Editing a nanobody against gas vesicle protein GvpG

The target is GvpG, a gas vesicle protein from Brockia lithotrophica, and the sequence used here may be one domain of it. Its site combines a glutamate-rich helical stretch, which also carries tryptophans, with a neighboring loop that offers backbone groups and nonpolar side chains.

Target sequence: MDAGTSDSIFYVRELLARFGARIYLGKRQWELEWMEEELDELFESGLILREEYLKAKRILSRELRELAHTSDVSESPAEGE

Starting nanobody sequence: EVQLVESGGGLVQTGGSLRLSCTASGSISSFFLMGWYRQVPGTQYELVAGIYRKGRTFYEDSVKGRFTISRDNAKNTLYLQMNSLKPEDTGMYYCAGFYSFSSLGSWGQGTQVTVSS

Computed backbone of the complex, before any changes:
Amino acid sequence: MDAGTSDSIFYVRELLARFGARIYLGKRQWELEWMEEELDELFESGLILREEYLKAKRILSRELRELAHTSDVSESPAEGE
Amino acid sequence: EVQLVESGGGLVQTGGSLRLSCTASGSISSFFLMGWYRQVPGTQYELVAGIYRKGRTFYEDSVKGRFTISRDNAKNTLYLQMNSLKPEDTGMYYCAGFYSFSSLGSWGQGTQVTVSS
């Protein structure tokens, strides 16, 4: 168990990778929202466990909330401040 | 395979409006995500608006508040209402539809939008 994987966006990415997800929209907010939509579809289809779904949704909700609060802070790795 | 055909492009003055249509040869409800892309010659394709099968929409910042994406599943048609048009909105506009888990999808051939000053 990797701490970065168990409590972070990497958990969600690993979960979706089991289904071959290859999502690129060019903006992190849109990628996170696409991940939410895919998770909903997976859960409704019975392809992931309820506890996997709930954990992934909590992580995504947190990431989206943090993105809205820190849009002007080093979300992007800008050097030379 | 669902085919997509765009229409509604044209020449319009700055501040004007256009409504683009994208008519599908089959059910658009089978797409997980539909969207509008645009390209100005010499630039990369830019996704400007999208709508998920369940109805959630999103917009590129530069068009937010001016463009509205919508669809009519009964007519198998996706729309883009474009208001307050600016010269930088000029480009070829493409309709696209994507299935779950895949950025590979169906694309139309495009409709030209030209906004003059």

Numbering runs sequentially along each chain and follows no antibody scheme. Every structure here is modeled, and every statement about binding is a prediction drawn from those models.

At the start, the binder's CDR2 faces the target's helix from W30 to E44, and F32 of CDR1 lies against the same stretch. CDR3 reaches toward the target's loop around R22, while the binder's framework meets target L25, K27 and W30. Each variant is made from the best design so far, the incumbent, and compared with it.

The first variant combines Y52->N and R56->E in CDR2 with S102->V in CDR3, and is predicted to weaken affinity. In the incumbent, Y52 hydrogen-bonds to the backbone of target W34, R56 forms salt bridges with target E36 and E37, and S102 only grazes the target. The variant has no reliable pose, but placing a negative charge beside those glutamates is a plausible cause.

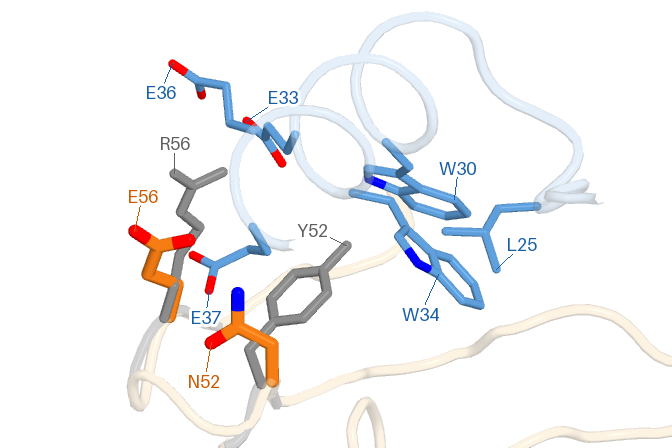
Y52->N and R56->E laid onto the earlier pose near target W34, E36 and E37, with old side chains gray, new ones orange and target residues blue. In every panel, a dashed line is a polar contact in that particular model; only those that persist from model to model count as bonds in the text.

For R53->S, R56->G and F101->Y, the predicted effect on affinity is detrimental. The edits remove the arginines that pair with target E41, E36 and E37, and add a hydroxyl to a CDR3 ring that rests against target F19 and L42. The new placement is uncertain, though lost charge pairing could explain the decline.

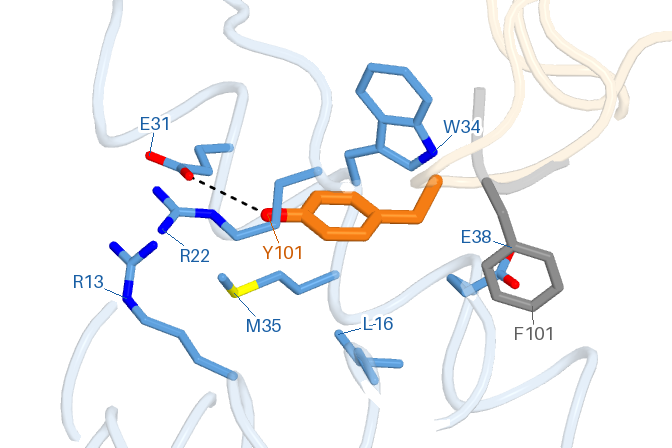
F101->Y with target R22, W34, M35 and E38.

If the binder takes on K54->N, R56->D and F58->V, its engagement is expected to be impaired. These CDR2 edits give up the lysine's salt bridge to target E44, reverse the charge at 56 and remove a ring from target W30. No pose is dependable, and any of them could be responsible.

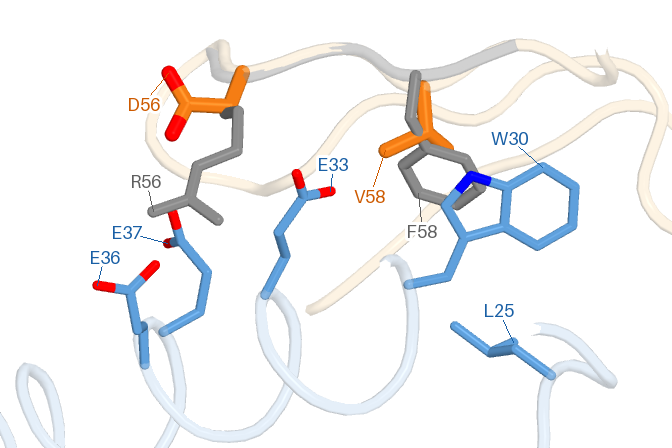
R56->D and F58->V laid onto the earlier pose beside target W30, E36 and E37.

The CDR3 edit S103->T is predicted to leave affinity about as it is. Serine hydrogen-bonds to the backbone of target R22, whereas threonine only brushes target A21, R22 and I23. That bond appears dispensable here, and the starting design remains the incumbent.

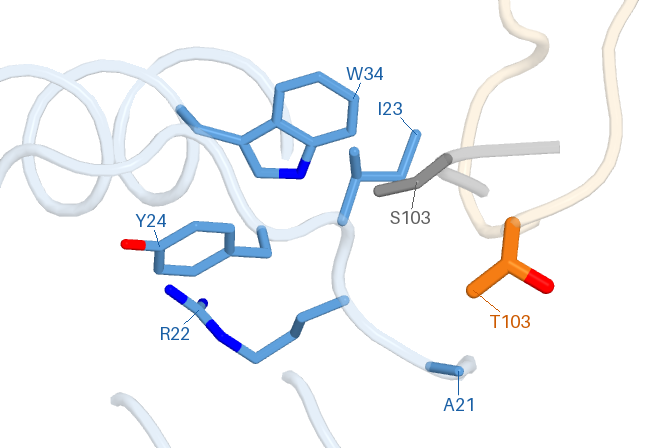
S103->T beside target A21, R22 and I23.

The computed effect of F32->L, R53->Y and S100->G is unfavorable. The incumbent's F32 lies across target W34, E37, E38 and E41, its R53 pairs with E41, and its S100 in CDR3 hardly reaches E38. Losing the arginine's charge may matter, but the variant cannot be placed reliably and the edits are not separated.

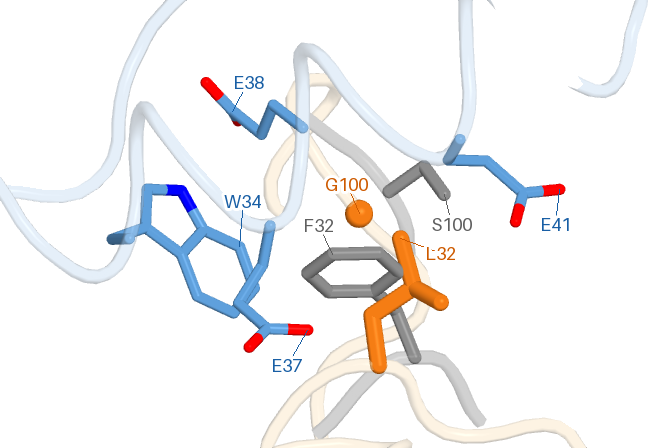
F32->L and S100->G near target W34, E37, E38 and E41.

With Y52->K and R56->N, engagement will likely be impaired. Adding a lysine might seem to suit an acidic helix, but it replaces a ring that rests on target W34 and E37, while asparagine cannot form the arginine's salt bridges. The pose is unresolved, yet the result suggests that a positive charge must be in the appropriate place.

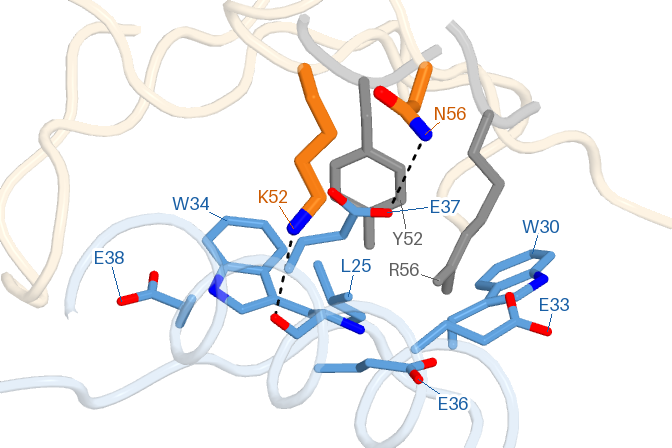
Y52->K and R56->N among target E33, W34, E36 and E37.

Together, F32->H, Y52->F and S103->W are predicted to weaken affinity. Position 32 becomes more polar, 52 loses the hydroxyl that can bond to the backbone of target W34, and 103 brings a bulky ring to the target's loop. Without a trustworthy pose, the cause stays open.

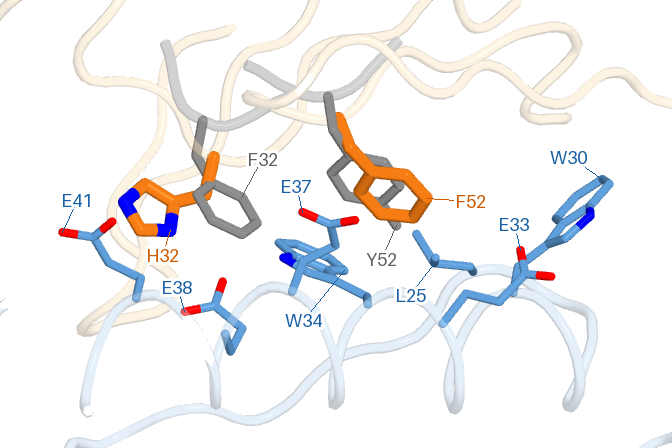
F32->H and Y52->F near target W34, E37 and E38.

For S103->P, the predicted effect on affinity is beneficial. Proline gives up the hydrogen bond to target R22 and makes only glancing contact with target G20 and R22. These contacts do not explain the gain, though proline may restrain CDR3 in a useful shape. This variant becomes the incumbent.

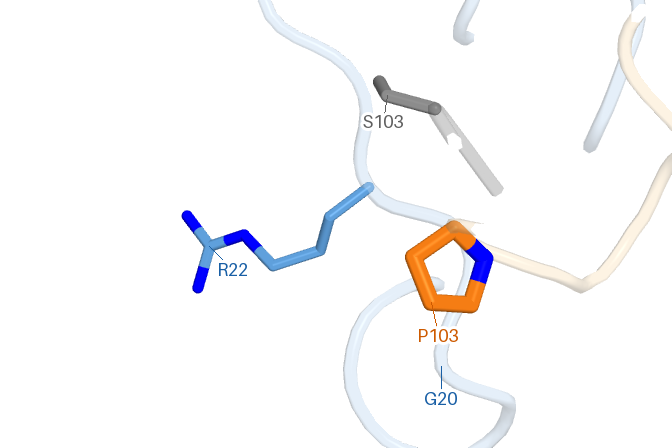
S103->P near target G20 and R22, with the old binder laid onto the new pose.

If the binder takes on F58->Y, its modeled engagement is greatly impaired. Phenylalanine sits against target W30, and adding just a hydroxyl leaves no convincing pose. The spot may lack room for that group, or a partner to hydrogen-bond with it.

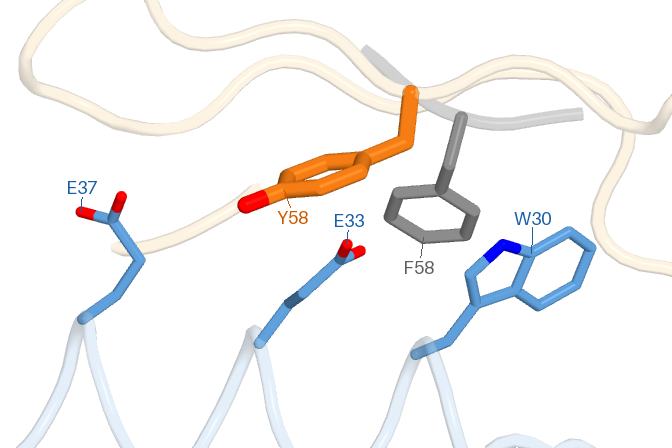
F58->Y beside target W30, E33 and E37.

Y59->N, F98->N and F101->I are predicted to weaken affinity sharply. In the incumbent, Y59 of CDR2 skims target W30, while in CDR3, F98 rests on target I23 and F101 on target E41 and L42. Removing all these rings at once may cost too much nonpolar contact, although the new arrangement is uncertain.

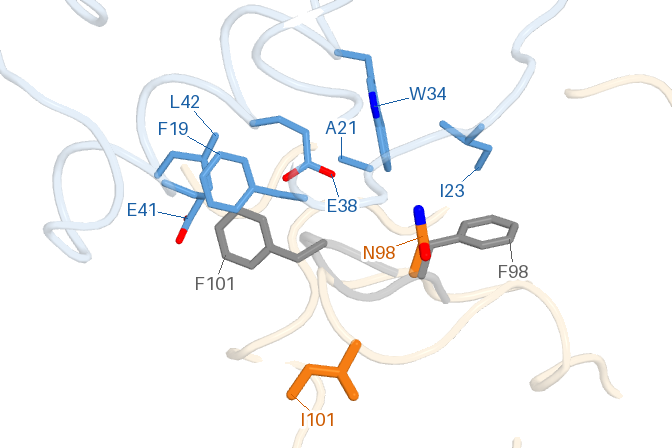
F101->I and F98->N laid onto the earlier pose near target I23, E41 and L42.

The expected effect of S100->Y on affinity is detrimental. The small serine lies at the edge of target E38 and E41, and the tyrosine variant has no well-defined pose. A large ring may crowd the helix, so light contact need not mean spare room.

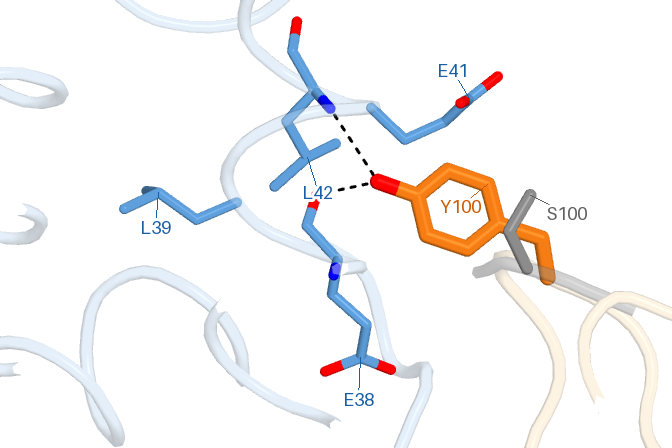
S100->Y near target E38, E41 and L42.

With F58->K, engagement is predicted to suffer badly. A flexible, charged chain replaces the ring against target W30, and the model finds no firm placement. Taken with the tyrosine result, this suggests that the position needs a flat, nonpolar side chain despite the glutamates nearby.

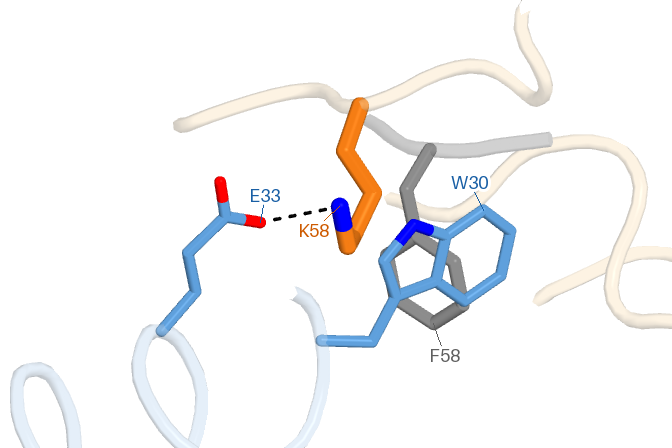
F58->K beside target W30 and E33.

F32->W is predicted to weaken affinity. The incumbent's phenylalanine lies against target E37, E38 and E41. Tryptophan may be too large for that stretch of helix, though its own contacts cannot be read with confidence.

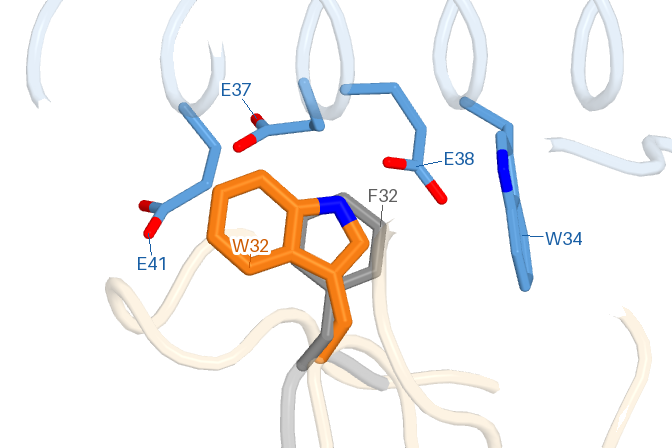
F32->W against target W34, E37, E38 and E41.

For F32->L with F101->G, the computed effect on affinity is favorable. L32 keeps contact with target E37 and E38 and trades E41 for W34. G101 gives up side-chain packing but retains the backbone hydrogen bond to target E38. Elsewhere, binder L33 gains contact with target L25, and binder F98 with target W34, so smaller side chains may let the binder settle differently. Leucine at 32 also appeared in a losing combination, and neither edit can take the credit alone. Both enter the incumbent.

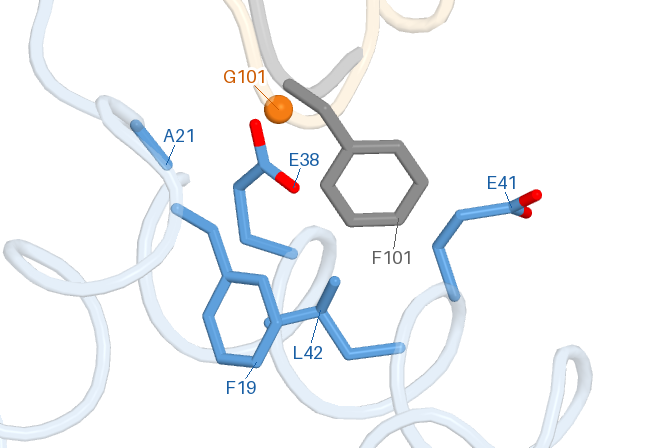
F101->G near target F19, E38, E41 and L42.

If the binder takes on Y52->K and R53->H, its engagement will likely be severely impaired. The tyrosine's packing and hydrogen bond at target W34 are given up, and histidine, mostly neutral, is a poor substitute for the arginine paired with target E41. Either loss could contribute, and no credible pose emerges.

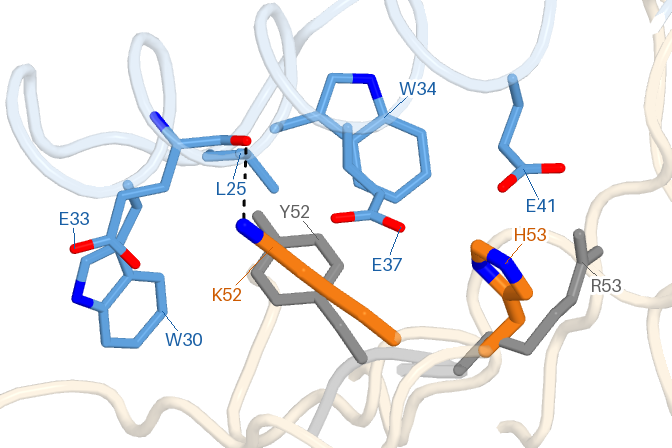
Y52->K and R53->H near target W34, E37 and E41.

Y59->E, Y99->G and S102->F are predicted to weaken affinity greatly. The original residues only brush the target: Y59 at W30, Y99 at W34, and S102 at A21 and I23. Such faint contacts do not explain the loss, and the new pose is unclear. An altered CDR3 shape or added negative charge might be involved.

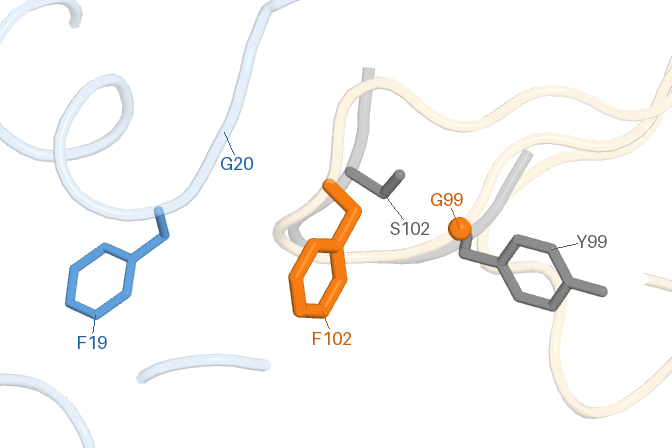
S102->F and Y99->G with target F19 and G20.

The predicted effect of Y52->F, F58->Y and Y99->F is strongly detrimental. Each edit only adds or removes a hydroxyl, on rings that meet target W30 or W34, yet the binder cannot be placed with assurance. F58->Y was already very costly alone in the models, so this says little about the other edits.

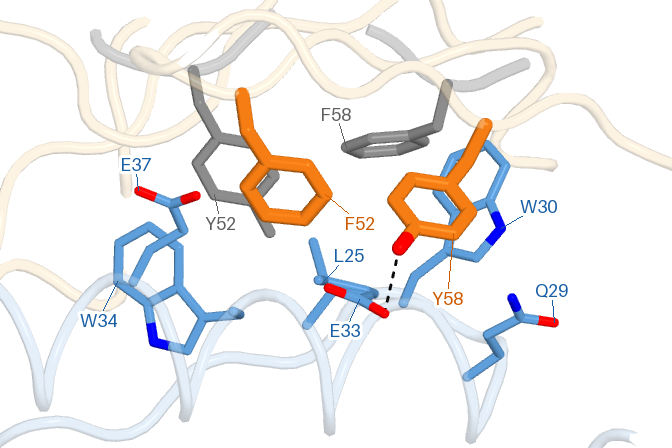
Y52->F and F58->Y near target W30, W34 and E37.

With T57->I, F98->Y and G105->S, engagement is expected to be greatly enhanced. Neither 57 in CDR2 nor 105 in CDR3 contacts the target steadily, before or after. Y98 keeps the packing on target I23, but it and binder L32 and L33 all lose their packing on target W34. The contacts do not account for the gain, which might come from better support for the binder's loops. All three edits pass into the incumbent.

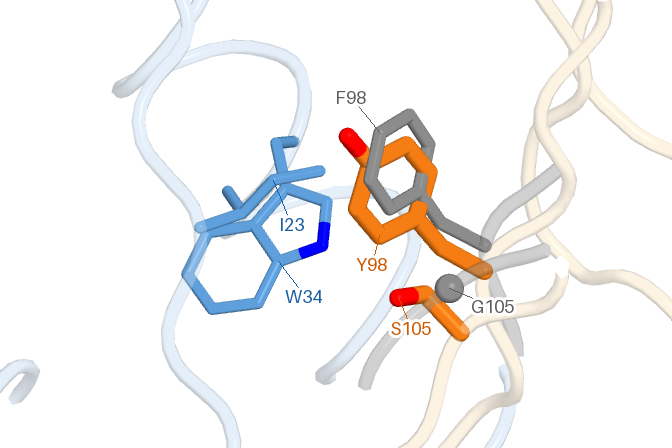
F98->Y and G105->S with target I23 and W34.

S100->N, G101->F and P103->S are predicted to improve affinity. N100 gives up the serine's hydrogen bond to target E38 and its packing on E41, and binder K54 loses a salt bridge to target D40. In exchange, the restored F101 rests on target E41, L42 and L47 while keeping its backbone bond to E38. The restored S103 lies against target R22, and the backbones of binder S102 and S103 hydrogen-bond to those of target R22 and G20, respectively. This closer CDR3 fit may outweigh the losses, and the edits are carried forward together.

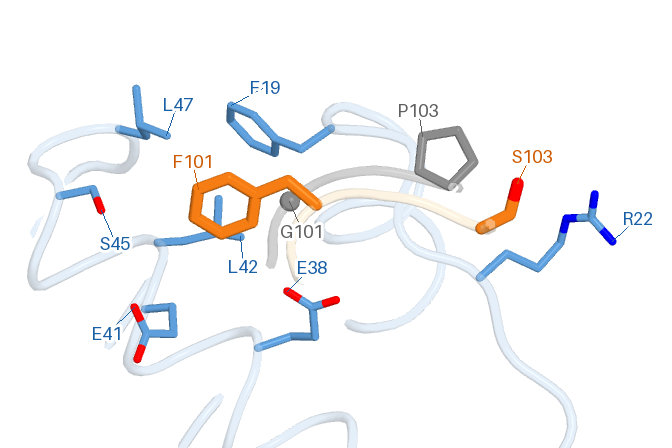
G101->F and P103->S near target R22, E38, E41, L42 and L47.

That variant is the best design overall, with a confidently modeled interface and predicted binding far better than at the start. Its net edits are F32->L, T57->I, F98->Y, S100->N and G105->S.

Final nanobody sequence: EVQLVESGGGLVQTGGSLRLSCTASGSISSFLLMGWYRQVPGTQYELVAGIYRKGRIFYEDSVKGRFTISRDNAKNTLYLQMNSLKPEDTGMYYCAGYYNFSSLSSWGQGTQVTVSS

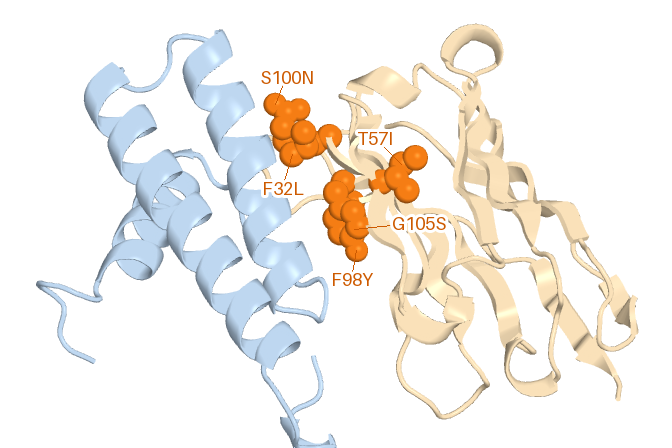
The final complex, with the target pale blue, the binder pale orange and side chains that differ from the start as orange spheres.

The predictions favor a binder that meets this target's glutamates with well-placed positive charges: R53 for target E41, K54 for target E44, and R56 for target E36 and E37. They also favor binder Y52 on target W34, where it supplies both a ring and a hydrogen bond. Every variant that changes one of these positions fares worse, though none is tested alone. The clearest preference is for phenylalanine at binder position 58, against target W30. Beside it, the framework's L47 and E60 also rest on W30, and its D61 pairs with target K27.

In CDR3, the models favor an aromatic residue at 98 against target I23, a backbone bond from 101 to target E38, and small residues at 102 and 103 along the target's loop. Context matters, since glycine and phenylalanine at 101 each appear in an improved variant, as do proline and serine at 103. Leucine at 32 in CDR1 fits the best design, against target E37 and E38.

The predictions argue against tyrosine or lysine at 58, tryptophan at 32 and tyrosine at 100, each of which is costly alone. With less certainty, they also discourage removing or reversing the positive charges of CDR2.